# Editing a minibinder against a DUF7770 protein

The binder covers a surface made of an exposed strand near the target's N-terminus, a histidine-bearing sheet, a short helix and several loops. The target is a DUF7770 domain-containing protein from Gloeophyllaceae, possibly just one domain of it.

Target sequence: MESYPEPVLDDRTSDIRDKPLSSVTIWCTSGNLHHWISSYKLVDQIVVAPKQTIAGISMNMHQPLEHEFHTGEETNLFGSLHIHLRTAEKGLVSRRSGVLEEIKFLCTITVRDIVDLVLAERRQYYMFSPLGSGCLYWQLQLLRAYVSKGWIKGTDVDKAIGSIEKYAKENEAKVPFPPVEGQFYDPPM

Starting binder, 67 residues: MKEKYSESGVKKKNAKEIAKKLVKKKFGVEVAEIKLQEIDDGEYAYAYVKLKGKDEIVYFLFELKDN

In silico complex, binder last:
Amino acid sequence: MESYPEPVLDDRTSDIRDKPLSSVTIWCTSGNLHHWISSYKLVDQIVVAPKQTIAGISMNMHQPLEHEFHTGEETNLFGSLHIHLRTAEKGLVSRRSGVLEEIKFLCTITVRDIVDLVLAERRQYYMFSPLGSGCLYWQLQLLRAYVSKGWIKGTDVDKAIGSIEKYAKENEAKVPFPPVEGQFYDPPM
Amino acid sequence: MKEKYSESGVKKKNAKEIAKKLVKKKFGVEVAEIKLQEIDDGEYAYAYVKLKGKDEIVYFLFELKDN
Repeated sequence: MESYPEPVLDDRTSDIRDKPLSSVTIWCTSGNLHHWISSYKLVDQIVVAPKQTIAGISMNMHQPLEHEFHTGEETNLFGSLHIHLRTAEKGLVSRRSGVLEEIKFLCTITVRDIVDLVLAERRQYYMFSPLGSGCLYWQLQLLRAYVSKGWIKGTDVDKAIGSIEKYAKENEAKVPFPPVEGQFYDPPM
Repeated sequence: MKEKYSESGVKKKNAKEIAKKLVKKKFGVEVAEIKLQEIDDGEYAYAYVKLKGKDEIVYFLFELKDN
């Protein structure tokens, strides 16, 4: 392994990093694959142009098509954390989402706070299971980190997990439950 | 940490051509390779772009449109 995937962030270096967030929503795509993503709602949306209003950000632990730009392998299990802005016009959450669970922050949490937590805890370094799954586990482990910080209620996370379990039972062939676990790894500094 | 460049109004069929033009405009170099990966049920696509003569990958996030 010559290098490890680094987080990929939207090139906007605006003051959005200091903007407060009101909630995190865990949700999944509902097409042929159920991929789990978290979206973070800004307390105050930011109009940056006509028909272009920033509603928040999303965090996507993503398995890239060809990680071999770094490893040379045909398929690889290393995740790449993508963080990007979501507009109100396109939606904070996909309109095709299969499950949507919103959890309110208990205190003032900024975009910077959540990004700094992820990076400080090195959560970007994550490898999917050999079956190519593990995105839900990554999101749930991050929510548990927020509980540990006192940023969200543990009971709200339990409620979200219950809703996800119900959804998974209704879609057993497409949504494994309990979540398939990937592995956090710790590359050299 | 790497930055990605966002672009709206991208038709999927034009995405590679648009990425090539954007790289030339932003960096003044040619593209060696482009890979596209749709995300969010086809609402977005990541473009992974290798620049000619460089080991770096440049990332684009395309907000896709069908119309």

All structures and binding effects here are model predictions, and experiments might show otherwise. Each variant edits the best binder so far, called the working design, and is compared with it.

## 1. E43→D

Binder E43, on strand 3, touches target K90 and hydrogen-bonds to target S94. What does a shorter acid do?

Prediction: The variant is expected to bind much more tightly and becomes the working design. D43 trades the hydrogen bond for salt bridges to target R86 and R96. The shorter side chain probably places its charge better between these arginines.

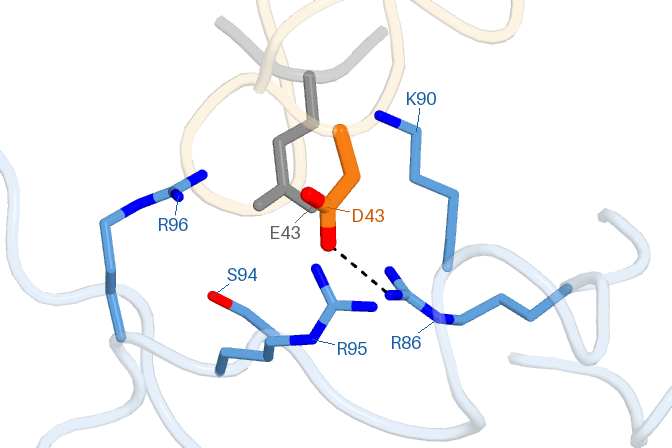
E43→D near target R86, K90, S94 and R96, with the old side chain gray, the new one orange and target residues blue. Each close-up shows one of several predicted models, with close polar atoms joined by dashes; a bond that most other predictions lack is treated as absent in the text.

## 2. E33→Q

On strand 2, E33 rests against target F69. Does its charge matter?

Prediction: Computed binding is about the same, so the working design stays. Q33 only grazes F69, suggesting that this contact contributes little.

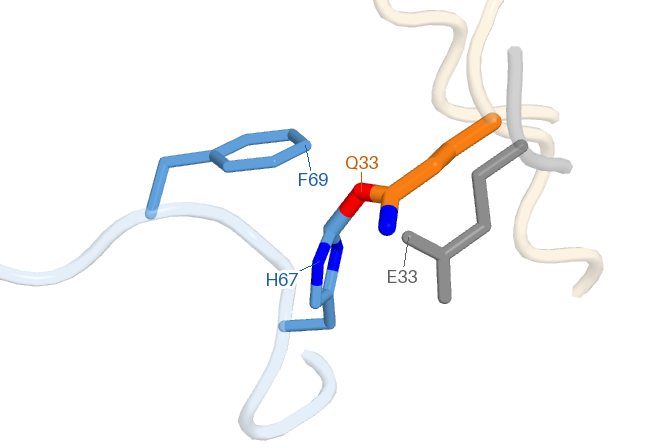
E33→Q beside target H67 and F69.

## 3. S6→A + E17→K + E33→Q

S6, on strand 1, hydrogen-bonds to target D10 and R12. Helix residue E17 has no lasting target contact, and E33 touches target F69. How does the combination fare?

Prediction: It is expected to help, and all three edits carry forward. A6 lies against target R12 and makes a backbone hydrogen bond to target D11, while K17 and Q33 make no steady contact. Extended strand pairing may explain the gain, though S6→A is not tested alone.

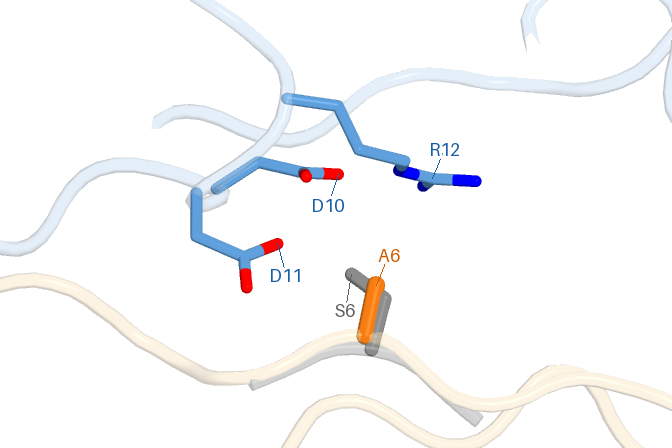
S6→A beside target D10, D11 and R12.

## 4. K2→E + Y59→P + D66→E

K2 pairs its backbone with target P7 and L9, Y59 on strand 4 touches target V8, and loop residue D66 forms a salt bridge with target K90. What follows from replacing them?

Prediction: Binding is modelled as much weaker, with no reliable placement, and the edits are dropped. Proline may disrupt strand 4, since it lacks a backbone hydrogen-bond donor.

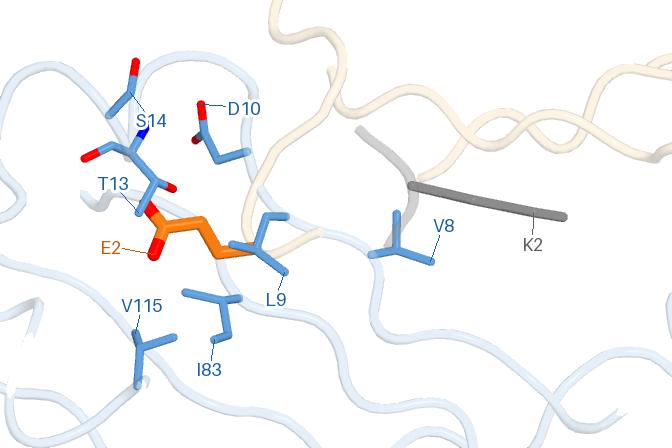
K2→E, laid onto the earlier design's pose, near target V8, L9 and D10.

## 5. K2→Y + K4→V + Y44→N

K2 and K4 pair with the target strand, and K4 also reaches target H82 and H84. Y44, on strand 3, lies against target R86 and K90 and hydrogen-bonds to the backbone of target T87. What do these edits do?

Prediction: They are expected to hurt badly and are discarded. Y2 and V4 keep the pairing, but V4 loses the histidines and N44 only brushes target H84 and R86. Shorter reach at both positions is a plausible cause.

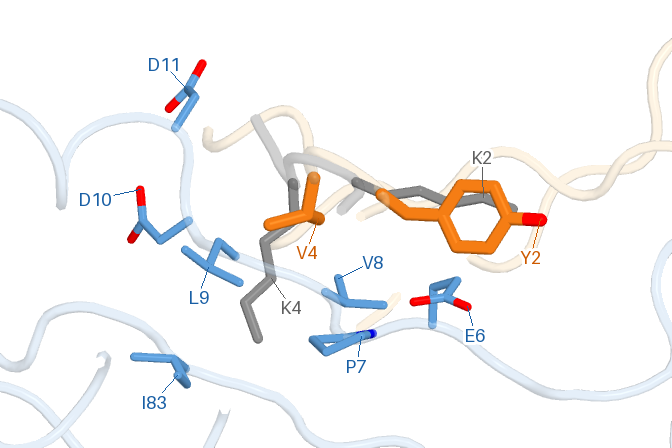
K4→V and K2→Y along target E6 through D11.

## 6. Y5→E + Q37→L + D40→S

Y5 touches target D11, and Q37 touches target H62. Loop residue D40 meets target W27, hydrogen-bonds to target H84 and forms a salt bridge with target R86. Which way does binding move?

Prediction: The variant is expected to bind far more weakly and is set aside. It has no dependable pose. Serine cannot form the salt bridge, and E5 might repel target D11.

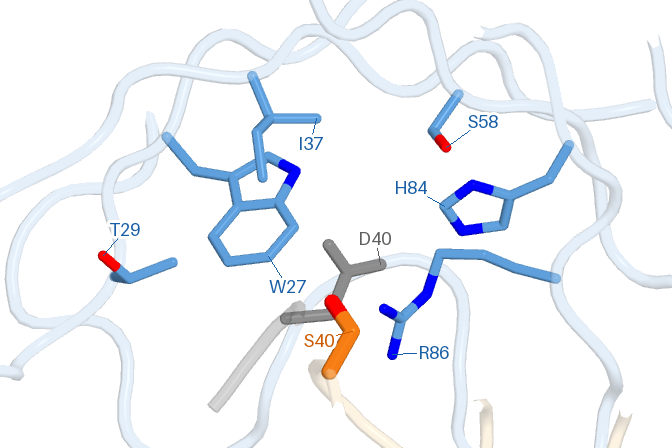
D40→S, laid onto the earlier design's pose, near target W27, H84 and R86.

## 7. M1→F + E3→Y + D40→N

M1 lies against target P7, L9 and L119, E3 touches target D11, and D40 pairs with target R86. What do two aromatics and an amide bring?

Prediction: Much weaker binding is expected, and the working design stands. With the binder's position uncertain, contacts cannot show which edit is responsible.

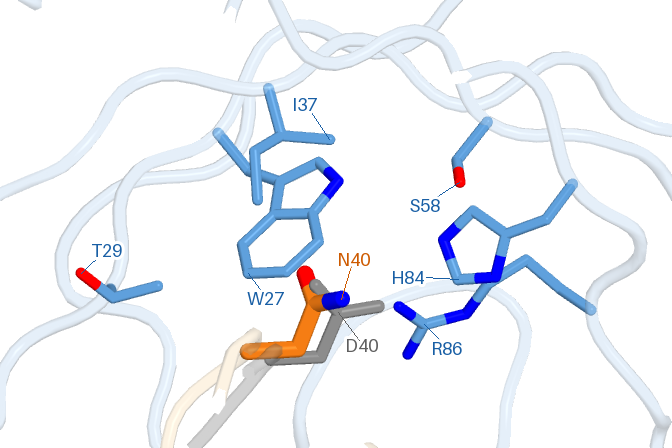
D40→N near target W27, H84 and R86.

## 8. K25→E

K25 sits in the binder's helix, without steady target contact. Does reversing its charge matter?

Prediction: The edit is expected to hurt and is not kept. E25 also stays off the target, while binder K4 gains a hydrogen bond to the backbone of target I83. The contacts do not explain the loss.

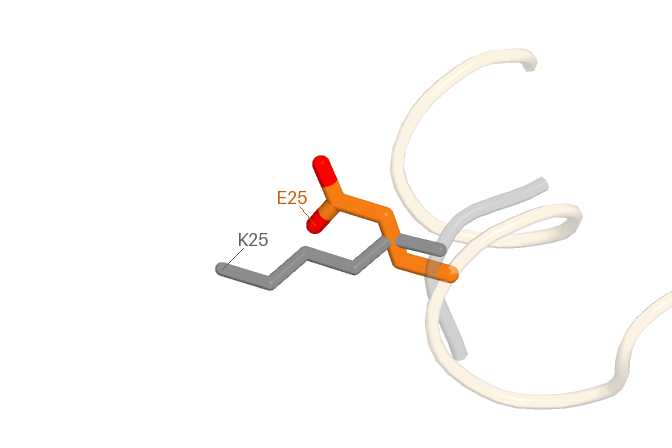
K25→E, with no target residue close enough to draw.

## 9. D40→N

D40 contacts target W27, H84 and R86. What happens when it alone becomes a neutral residue of similar shape?

Prediction: Modelled binding is far weaker, no trustworthy pose emerges, and D40 stays. The negative charge beside R86 appears important, and its loss could be enough to explain variant 7.

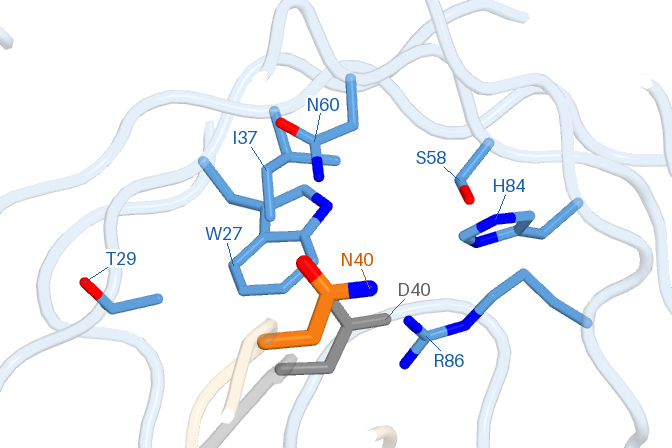
D40→N among target W27, N60, H84 and R86.

## 10. M1→Y + K4→V + L61→H

M1 reaches target L119, K4 hydrogen-bonds to target H82, and L61 on strand 4 touches target H84. How do the replacements compare?

Prediction: They are expected to hurt greatly and are dropped. H61 still touches H84, but Y1 loses L119 and V4 loses H82. Binder A6 and D40 also lose hydrogen bonds, so the interface may shift unfavorably despite new ones from binder D41 and Y46.

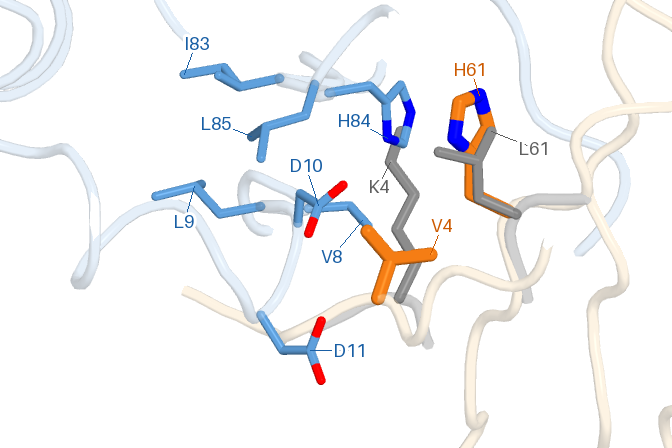
K4→V and L61→H near target V8, D10 and H84.

## 11. D40→W + Y46→H + L61→N

On the target's sheet, binder D40 pairs with R86, binder Y46 touches H62 and H82, and binder L61 touches H84. What does reshaping this face do?

Prediction: The variant is expected to bind much more weakly and is rejected. It cannot be placed reliably. Losing D40's charge is again a likely contributor.

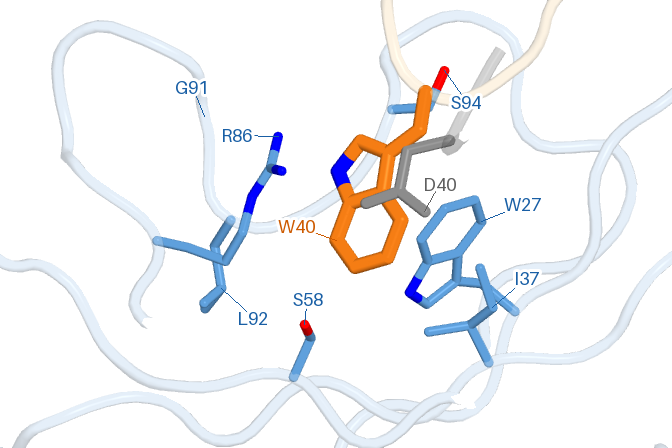
D40→W near target W27, I37 and R86.

## 12. Y5→F + D43→N + Y48→I

Y5 touches target D11, D43 forms a salt bridge with target R86, and Y48 on strand 3 touches target E68. What comes of less polar side chains?

Prediction: Far weaker binding is computed, without a dependable pose, so nothing carries forward. Neutralizing D43 may be costly, though the tyrosine edits could contribute.

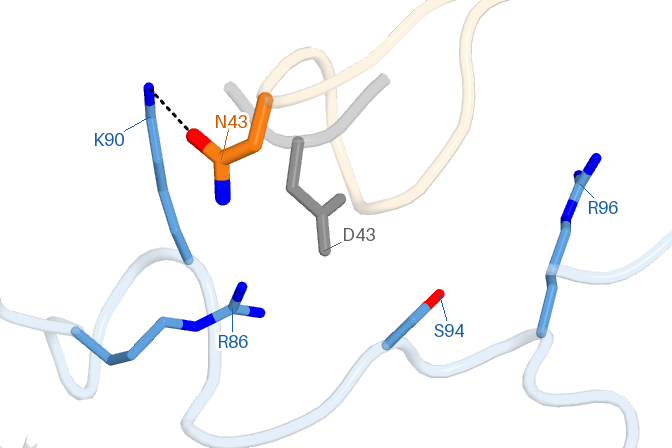
D43→N beside target R86, K90, S94 and R96.

## 13. K4→L + D40→Y + D41→T

K4 lies along the target strand, D40 pairs with target R86, and D41 hydrogen-bonds to target S30 and S94. How does this set fare?

Prediction: It is expected to hurt severely and is discarded. No convincing complex emerges, plausibly because the binder's loop loses both acids facing a basic patch.

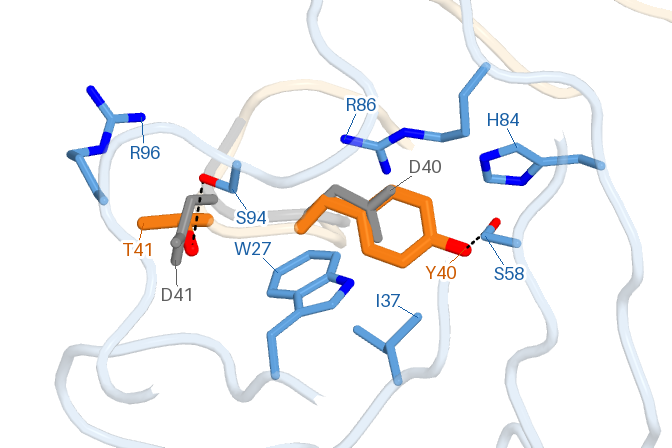
D40→Y and D41→T near target W27, R86, S94 and R96.

## 14. K4→M + V29→L + K35→L

K4 touches target V8, L9, D10 and H84 and hydrogen-bonds to target H82. Loop residue V29 has no lasting contact, and K35 on strand 2 grazes target L65. What do these nonpolar replacements do?

Prediction: The variant is expected to bind more tightly and becomes the working design. M4 keeps the strand pairing and rests against H82, L35 settles against target L65 and F69, and L29 stays off the interface. Better hydrophobic packing is a likely reason, but no single edit can be credited.

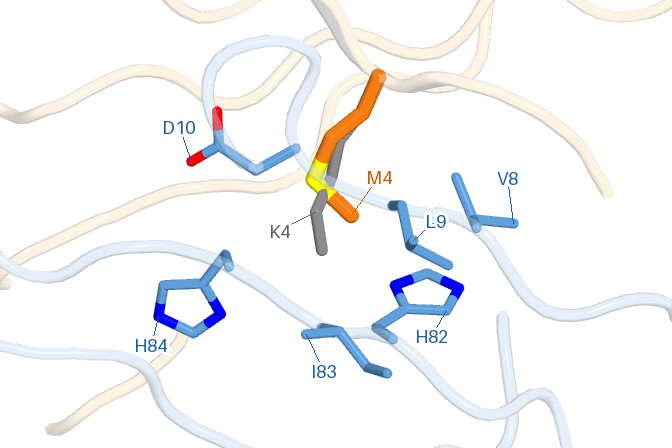
K4→M among target V8, L9, D10, H82 and H84.

## 15. E3→R + Y44→E + I57→W

E3 touches target D11, Y44 contacts target R86, T87 and K90, and loop residue I57 touches target F69. What do altered charges and a large ring bring?

Prediction: Binding is modelled as much weaker, and the edits are dropped. E44 forms a salt bridge with R86, W57 hydrogen-bonds to target E68, and R3 only skims the target strand. Lost contacts with target F69, T87 and K90 may outweigh the new bonds.

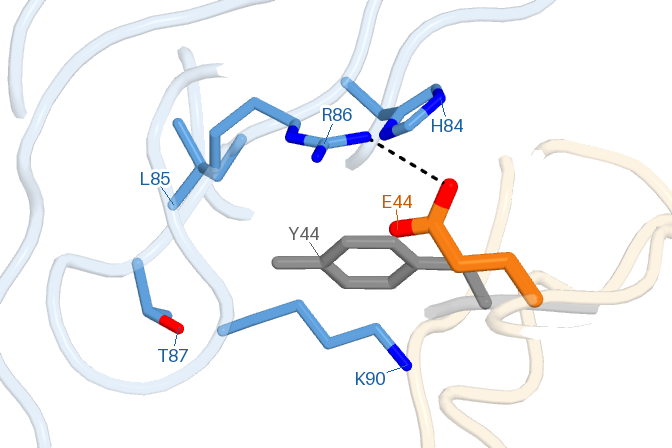
Y44→E near target R86, T87 and K90.

## What the target wants

The best design is variant 14, carrying K4→M + S6→A + E17→K + V29→L + E33→Q + K35→L + E43→D. It is predicted to bind much more tightly than the start, with a confidently modelled interface.

Final binder: MKEMYAESGVKKKNAKKIAKKLVKKKFGLEVAQILLQEIDDGDYAYAYVKLKGKDEIVYFLFELKDN

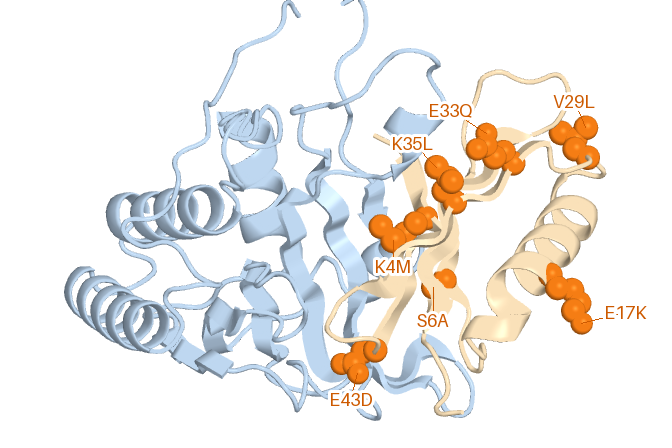
The final complex, with the target pale blue, the binder pale orange and side chains that differ from the start as orange spheres.

The predictions favor short acids at binder positions 40 and 43, facing target R86, and single edits support both. They also favor a first strand that pairs with target P7 through D11. Methionine or lysine fits binder position 4, whereas valine and leucine appear there only in losing combinations.

With less direct support, the predictions favor nonpolar side chains at binder positions 35 and 57 against target F69, and at 61 against target H84. They likewise favor keeping binder tyrosines 44, 46, 48 and 59 across the interface.

They argue against neutralizing the binder's acidic cluster, reversing the charge of its K25 and, probably, shortening Y44 or putting proline in strand 4.